Interviewer: The target is a type VI secretion protein from Pseudomonadota.

Target sequence: MPIVDLVQRNEARRPPEDQRFLLSSFPAPDNDQPPRLVISAPALGALPPRPYLAISCESKISRLQLVLDEPAKPNKIRIQLFKDERPVSAAYQWQVLDDAGLVVDAGRGLQAISLLRNMGGGQRLRLESDYPRLHGLVFDAEGLGELIEQERQACRW

Starting minibinder sequence: MSEEKKKETKELRKKVKKLMKNLGEDDNYFEKLEEIVKEFFSIFSKEELGGLTKEELMNMNPEELLEAIEEFLKKQ

A model of the two together, with the target as the first chain:
Amino acid sequence: MPIVDLVQRNEARRPPEDQRFLLSSFPAPDNDQPPRLVISAPALGALPPRPYLAISCESKISRLQLVLDEPAKPNKIRIQLFKDERPVSAAYQWQVLDDAGLVVDAGRGLQAISLLRNMGGGQRLRLESDYPRLHGLVFDAEGLGELIEQERQACRW
Amino acid sequence: MSEEKKKETKELRKKVKKLMKNLGEDDNYFEKLEEIVKEFFSIFSKEELGGLTKEELMNMNPEELLEAIEEFLKKQ
């Protein structure tokens, strides 16, 4: 099941007044694999359809991705992530995945973990980007560190 | 393969196996993982690695990365 579908299912469970990151566990496609974890939150100030920031653990691989409400036009988008106005990392090009252009991928495995390690403990995540639709997006990160700890344990990092 | 390289390979494999047993429990886990990757690429040339790159390893989670290195070293 694609990350877009998992994020949509996660969003369907969202309490109406809570825009913070929400963690769900989904059955793996193969019964012999562990459940897939998805942590996601919508961009603040938007009504659906809206962008989401998603963290996942699937088959022991960690990923950090944006799930868009419309296909992206470029195949690479320069993004810098900030936590409480401090850089989580240097800016770099995230890859737009070929499956309909709805997923902008920060990376997987250790590449994703290098960001995930620094994303907790704050209240707000904000993007800066060369793509206007993503520039200035903000996410409510209160409590995110506790959810990342669960992803860390499930993906064993 | 030279005797020195065989010795380095065996020593690195021991480090890899030790860290695999302590996955996620060691306070210095990521530093030790980075050292293993550096040592791995110092021992083997790009030709010997058969196209395996640091970028490919860094796209893995720690468990997958250690398994890939151990499997390579096991064949040496």

None of these binders has been made or assayed, so all structures and binding effects are computed predictions.

The first trial edits the starting design, our reference. What does L65H do?

Designer: Computed binding goes down. The binder's Leu65, in helix 4, only grazes the target's Leu110, and with histidine the complex has no reliable placement. A polar ring may be a poor substitute for leucine beside a hydrophobic target residue.

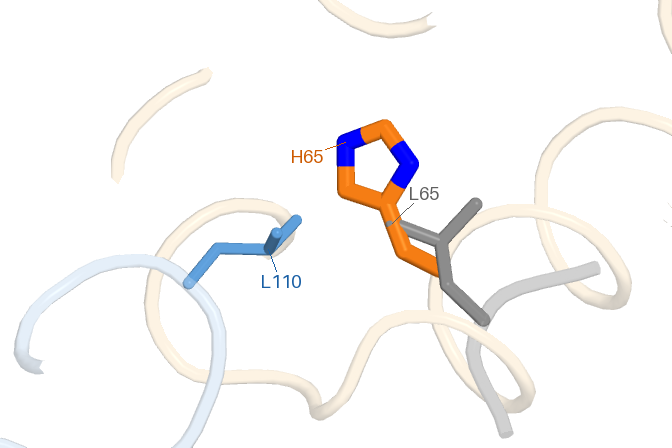
L65H near the target's Leu110, with the old side chain in gray, the new one in orange and target residues in blue. Only one of the repeated predictions is pictured each time, with dashes for its possible hydrogen bonds; the text follows the consensus of the predictions, so the two can differ.

Interviewer: What about F30D, in helix 2?

Designer: It is predicted to bind more weakly. The binder's Phe30 rests against Leu110, Ile113 and Arg117 on a target helix, while the aspartate variant finds no dependable pose. Aspartate could in principle pair with the arginine, but that probably cannot replace a broad ring covering nonpolar surface.

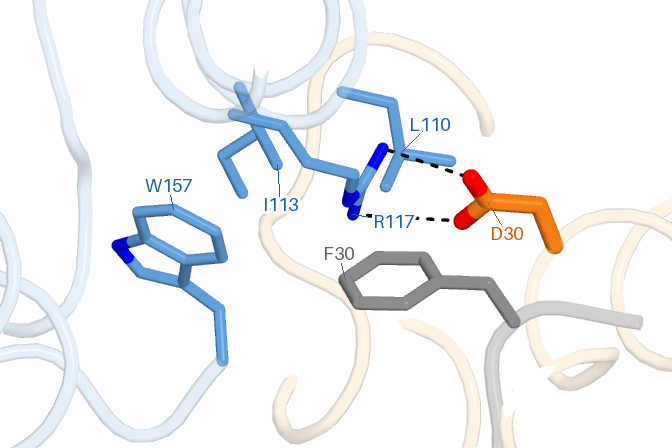
F30D with the target's Leu110, Ile113, Arg117 and Trp157.

Interviewer: And L33Q, a turn along the same helix?

Designer: That is expected to hurt badly. The binder's Leu33 also leans on the target's Leu110, and with glutamine the docking becomes uncertain. The side chains are similar in size, so the likely trouble is an amide placed where it has few hydrogen-bond partners.

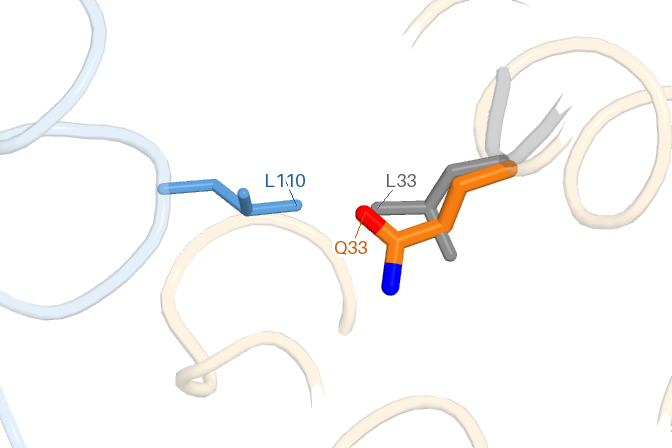
L33Q, laid onto the reference pose, beside the target's Leu110.

Interviewer: How does the pair N61L/E63Y fare?

Designer: It is far inferior by the score. The binder's loop residue Asn61 hydrogen-bonds to the backbone of the target's Lys60, Ser62 and Cys155, and its Glu63 forms salt bridges with the target's Lys60 and Arg156. The variant has no trustworthy pose. Leucine cannot make those hydrogen bonds and tyrosine lacks the charge, but I cannot divide the blame.

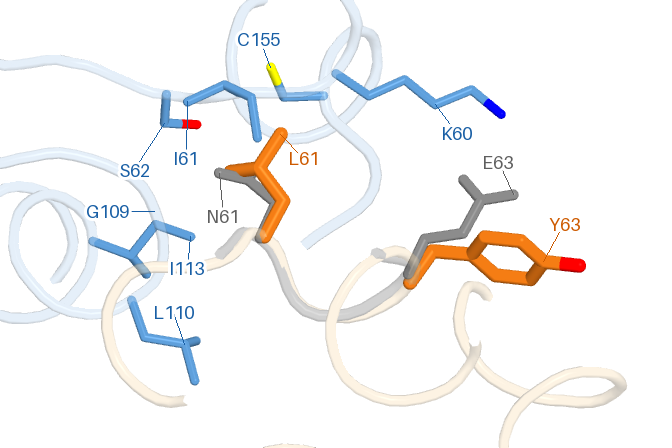
N61L/E63Y, laid onto the reference pose, with target residues including Lys60, Ile61, Ser62 and Cys155.

Interviewer: What happens with G24L/F30G?

Designer: Computed binding drops steeply. The binder's Gly24, in a loop, brushes the target's Arg152 and Trp157, and the variant cannot be placed with confidence. Leucine may strain that loop, while glycine at 30 removes the ring and tends to loosen a helix. Either could be responsible.

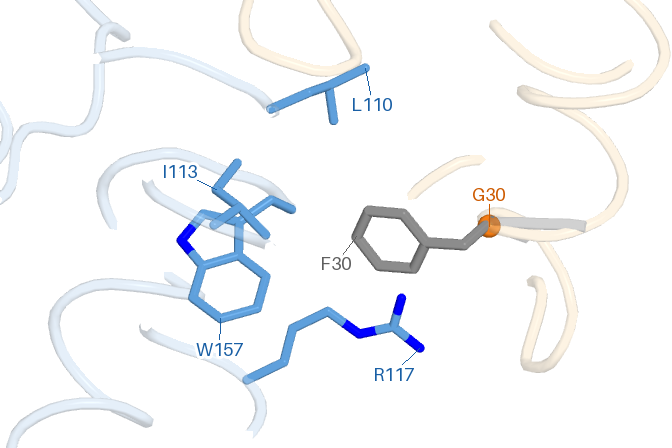
F30G, laid onto the reference pose, with the target's Leu110, Ile113, Arg117 and Trp157.

Interviewer: P62V/L65I keeps both positions nonpolar. What is the result?

Designer: It is predicted to weaken binding greatly. The binder's Pro62, at the start of helix 4, nestles against the target's Leu110, Ile113 and Trp157, with its Leu65 at the edge of Leu110. No clear pose survives the edits. Both new side chains branch close to the backbone, which may suit neither the helix nor the available space.

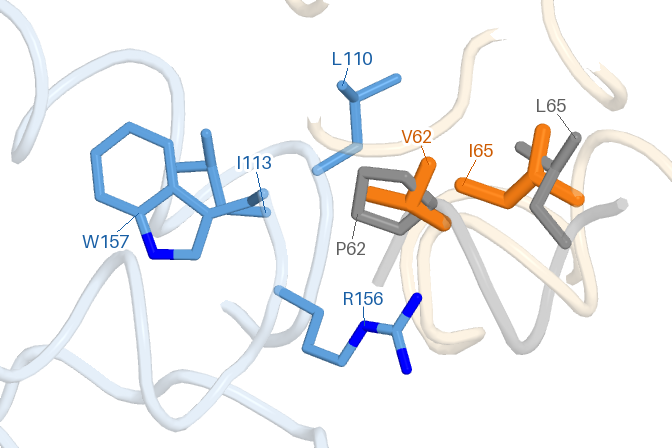
P62V/L65I with the target's Leu110, Ile113, Arg156 and Trp157.

Interviewer: What does L33E/L65R give?

Designer: A design predicted to bind much more weakly, with no settled position on the target. Both binder leucines face the target's Leu110, and both become charged. Burying charges there is probably costly, although this trial does not separate their effects.

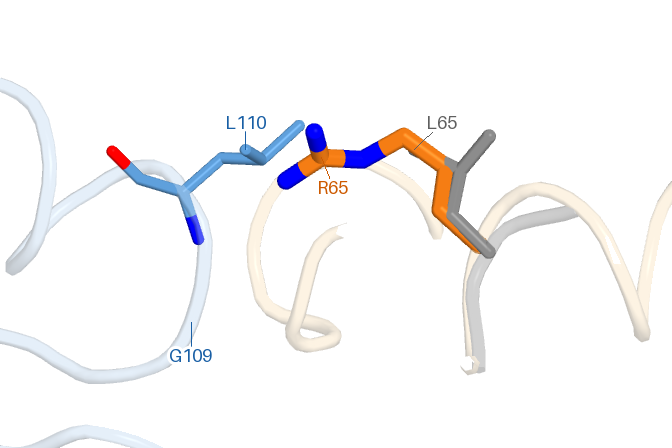
L65R, laid onto the reference pose, near the target's Gly109 and Leu110.

Interviewer: And N61F alone?

Designer: Computed binding falls sharply. The binder's Asn61 sits close against the target's Lys60, Ile61 and Ser62, and phenylalanine leaves the pose unresolved. I infer that a large nonpolar ring fits poorly in a recess lined with backbone groups.

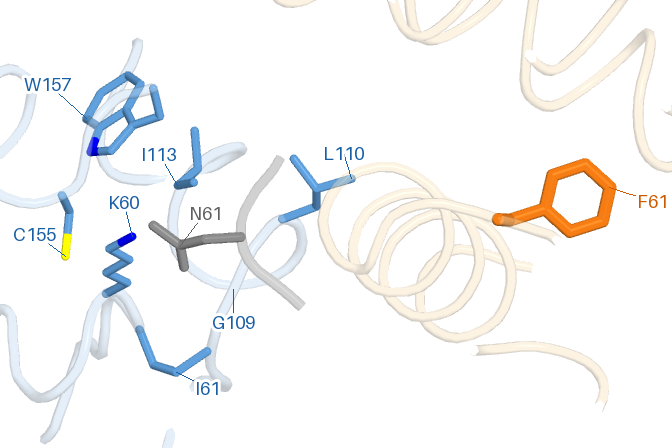
N61F, laid onto the reference pose, with target residues including Lys60, Ile61, Cys155 and Trp157.

Interviewer: What about the same ring at position 59, N59F?

Designer: Predicted binding is about unchanged, so the reference stays. The binder's Asn59, in helix 3, lies against the target's Arg108. Phenylalanine keeps that contact and also reaches Gln111. The position seems to have room for bulk, without any evident reward for it.

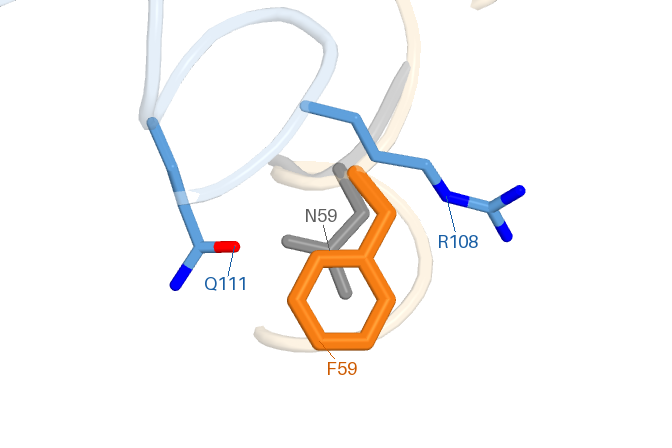
N59F with the target's Arg108 and Gln111.

Interviewer: How does P62L compare?

Designer: It is inferior by the score. Proline's fit against the target's Leu110, Ile113 and Trp157 gives way to an uncertain pose. Leucine is hydrophobic too, so the missing quality may be proline's compact shape or its rigid backbone.

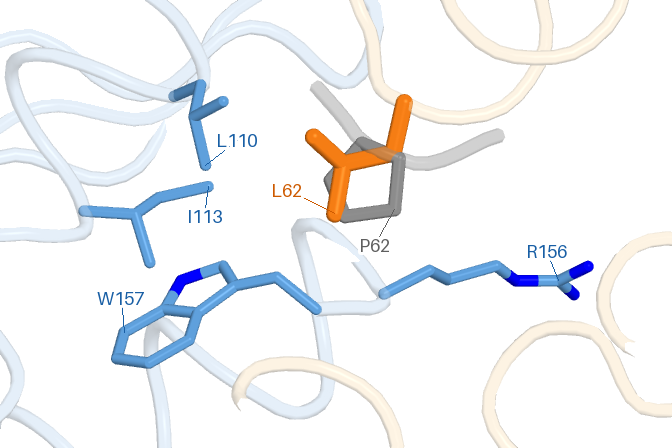
P62L with the target's Leu110, Ile113, Arg156 and Trp157.

Interviewer: And the smaller P62T?

Designer: That is expected to hurt as well, again without a reliable pose. Threonine is closer to proline in size, but it brings a hydroxyl to the same nonpolar patch and does not lock the backbone. Small size alone appears insufficient.

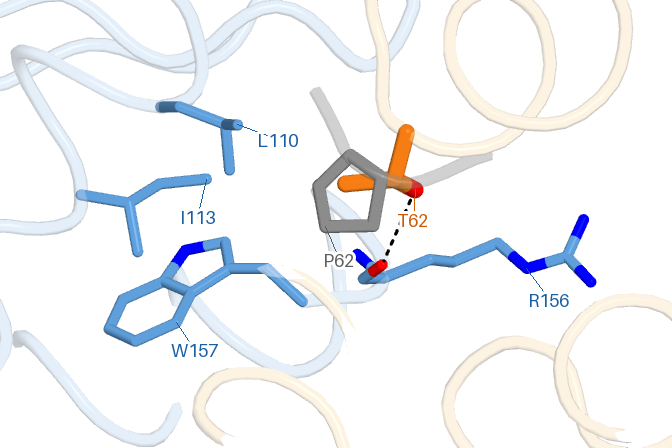
P62T with the target's Leu110, Ile113, Arg156 and Trp157.

Interviewer: What does P62D do?

Designer: It is predicted to weaken binding severely, and its placement is unclear. Aspartate often suits the start of a helix, but here it would bring a charge against the target's Leu110, Ile113 and Trp157. That may add a penalty beyond losing the proline ring.

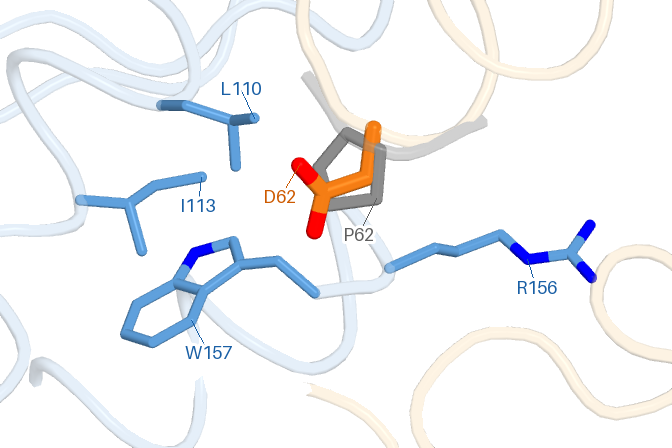
P62D, laid onto the reference pose, with the target's Leu110, Ile113, Arg156 and Trp157.

Interviewer: What comes of E31D/K75A?

Designer: Computed binding goes up, and this becomes the reference. Neither binder position, 31 in helix 2 or 75 in helix 4, touches the target consistently before or after. Elsewhere, the binder's Glu63 stops packing against the target's Lys60. These contacts do not explain the gain, and neither edit can be credited alone.

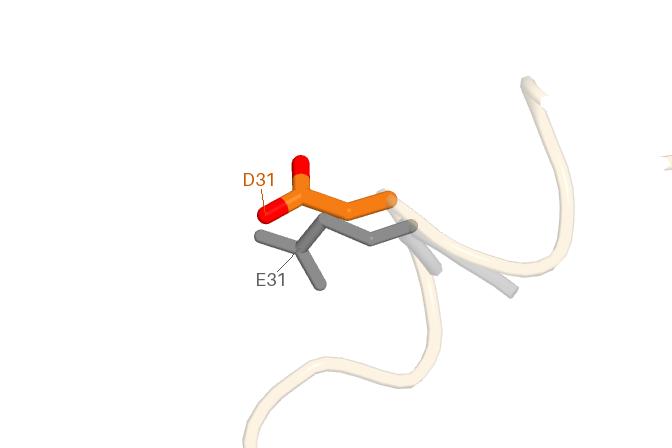
E31D, with no target residue close enough to be drawn.

Interviewer: On that reference, what is the effect of N61S?

Designer: It is predicted to bind much more tightly, and is carried forward. The binder's Asn61 hydrogen-bonds to the target's Lys60, Ser62 and Cys155 and touches its Ile61 and Ile113. Serine keeps only the contact with Ile61.

Helix 2, however, engages more fully: the binder's Tyr29 meets the target's Trp157, Phe30 extends to Ser114, and Asp31 forms a salt bridge with Arg117. Meanwhile the binder's Asn59 stops packing on Arg108, and its Glu63 loses the salt bridge to Arg156. A smaller side chain may let the binder settle differently, which would also fit the poor prediction for phenylalanine here.

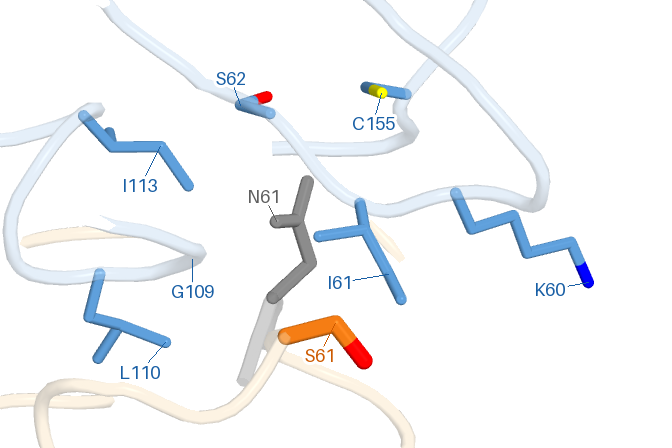
N61S with target residues including Lys60, Ile61, Ser62, Ile113 and Cys155.

Interviewer: What about T53S?

Designer: Computed binding goes down a long way, so the reference keeps threonine. This binder loop position has no persistent target contact with either side chain, leaving the loss unexplained by the interface. The methyl group might support the binder's own fold, but that is a guess.

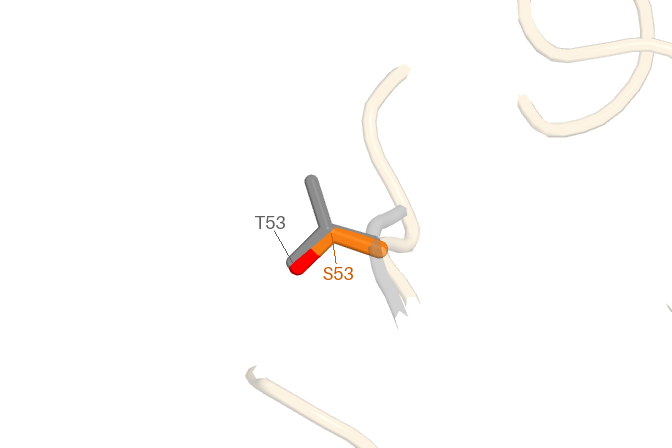
T53S, with no target residue close enough to be drawn.

Interviewer: How does Y29D do?

Designer: It is superior by the score and becomes the reference. The binder's Tyr29 lies against the target's Trp157, and aspartate keeps that contact, so the contacts alone give no reason. A negative charge may suit the start of helix 2, or the neighborhood of the target's Arg156, though no salt bridge from Asp29 appears.

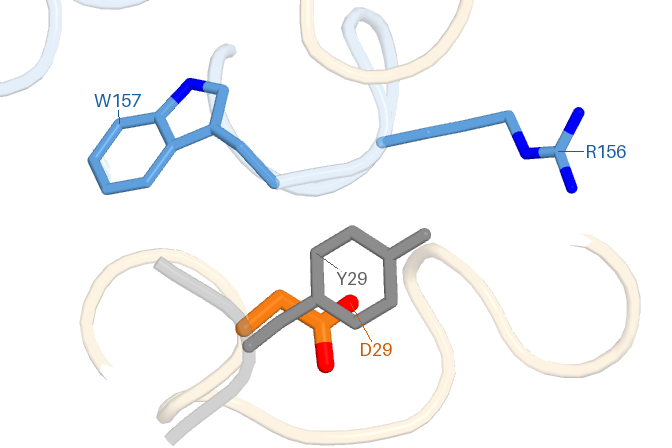
Y29D with the target's Arg156 and Trp157.

Interviewer: And K38A/N59D?

Designer: The pair is predicted to weaken binding and is not kept. Binder position 38, in helix 2, makes no lasting target contact either way. Asp59 retains the backbone hydrogen bond that Asn59 makes to the target's Arg108, but gains no salt bridge. The binder's Leu33 loses contact with the target's Leu110, and its Ser61 with Ile61. That suggests a shift in seating, which either edit could cause.

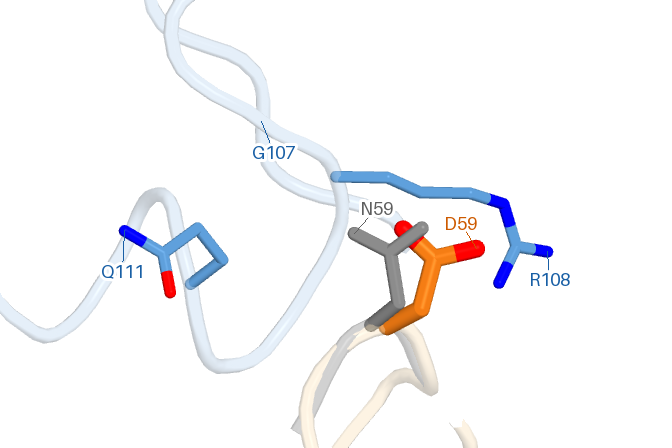
N59D with the target's Gly107, Arg108 and Gln111.

Interviewer: Which design comes out best overall?

Designer: The one carrying Y29D/E31D/N61S/K75A. It is predicted to bind much more tightly than the starting design, with a confidently modelled interface.

Final sequence: MSEEKKKETKELRKKVKKLMKNLGEDDNDFDKLEEIVKEFFSIFSKEELGGLTKEELMNMSPEELLEAIEEFLKAQ

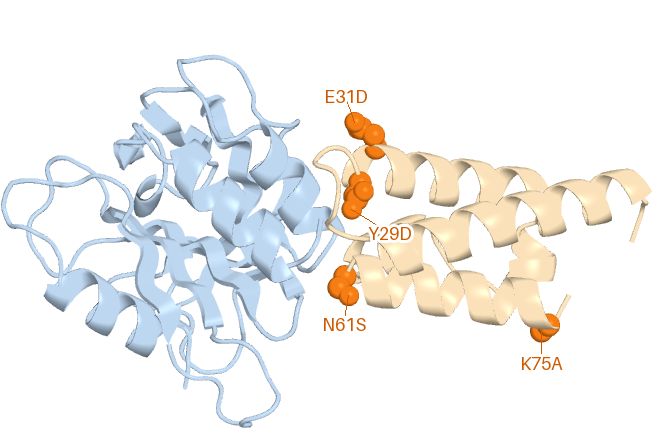
The whole final complex, with the target in pale blue, the binder in pale orange and side chains that differ from the start as orange spheres.

Interviewer: What does this target want from a binder?

Designer: The predictions favor a hydrophobic center around the target's Leu110 and Ile113. The binder supplies an aromatic ring at 30, leucines at 33 and 65, and proline at 62, where every replacement tried lowers computed binding. The backbones of its Met58 and Met60 hydrogen-bond to the target's backbone at Leu110, with Met58 also bonding to Gln111.

Around that center, the modelled interface pairs acidic binder residues with basic target ones: Asp31 with Arg117, Glu63 with Lys60, and Glu64 with Arg108. Backbone hydrogen bonds also link the binder's Leu23 to Arg156, Asp26 to Arg152, and Asn59 to Arg108. These are features of the final model, and their individual worth is not established.

At binder position 61, the predictions favor a small serine, even over an asparagine that makes more hydrogen bonds. They prefer aspartate to tyrosine at 29 beside the target's Trp157, tolerate a ring at 59, and favor keeping Thr53 although it lies off the interface. They argue against bulk at 61, against replacing Pro62, and against polar or charged side chains facing the target's Leu110.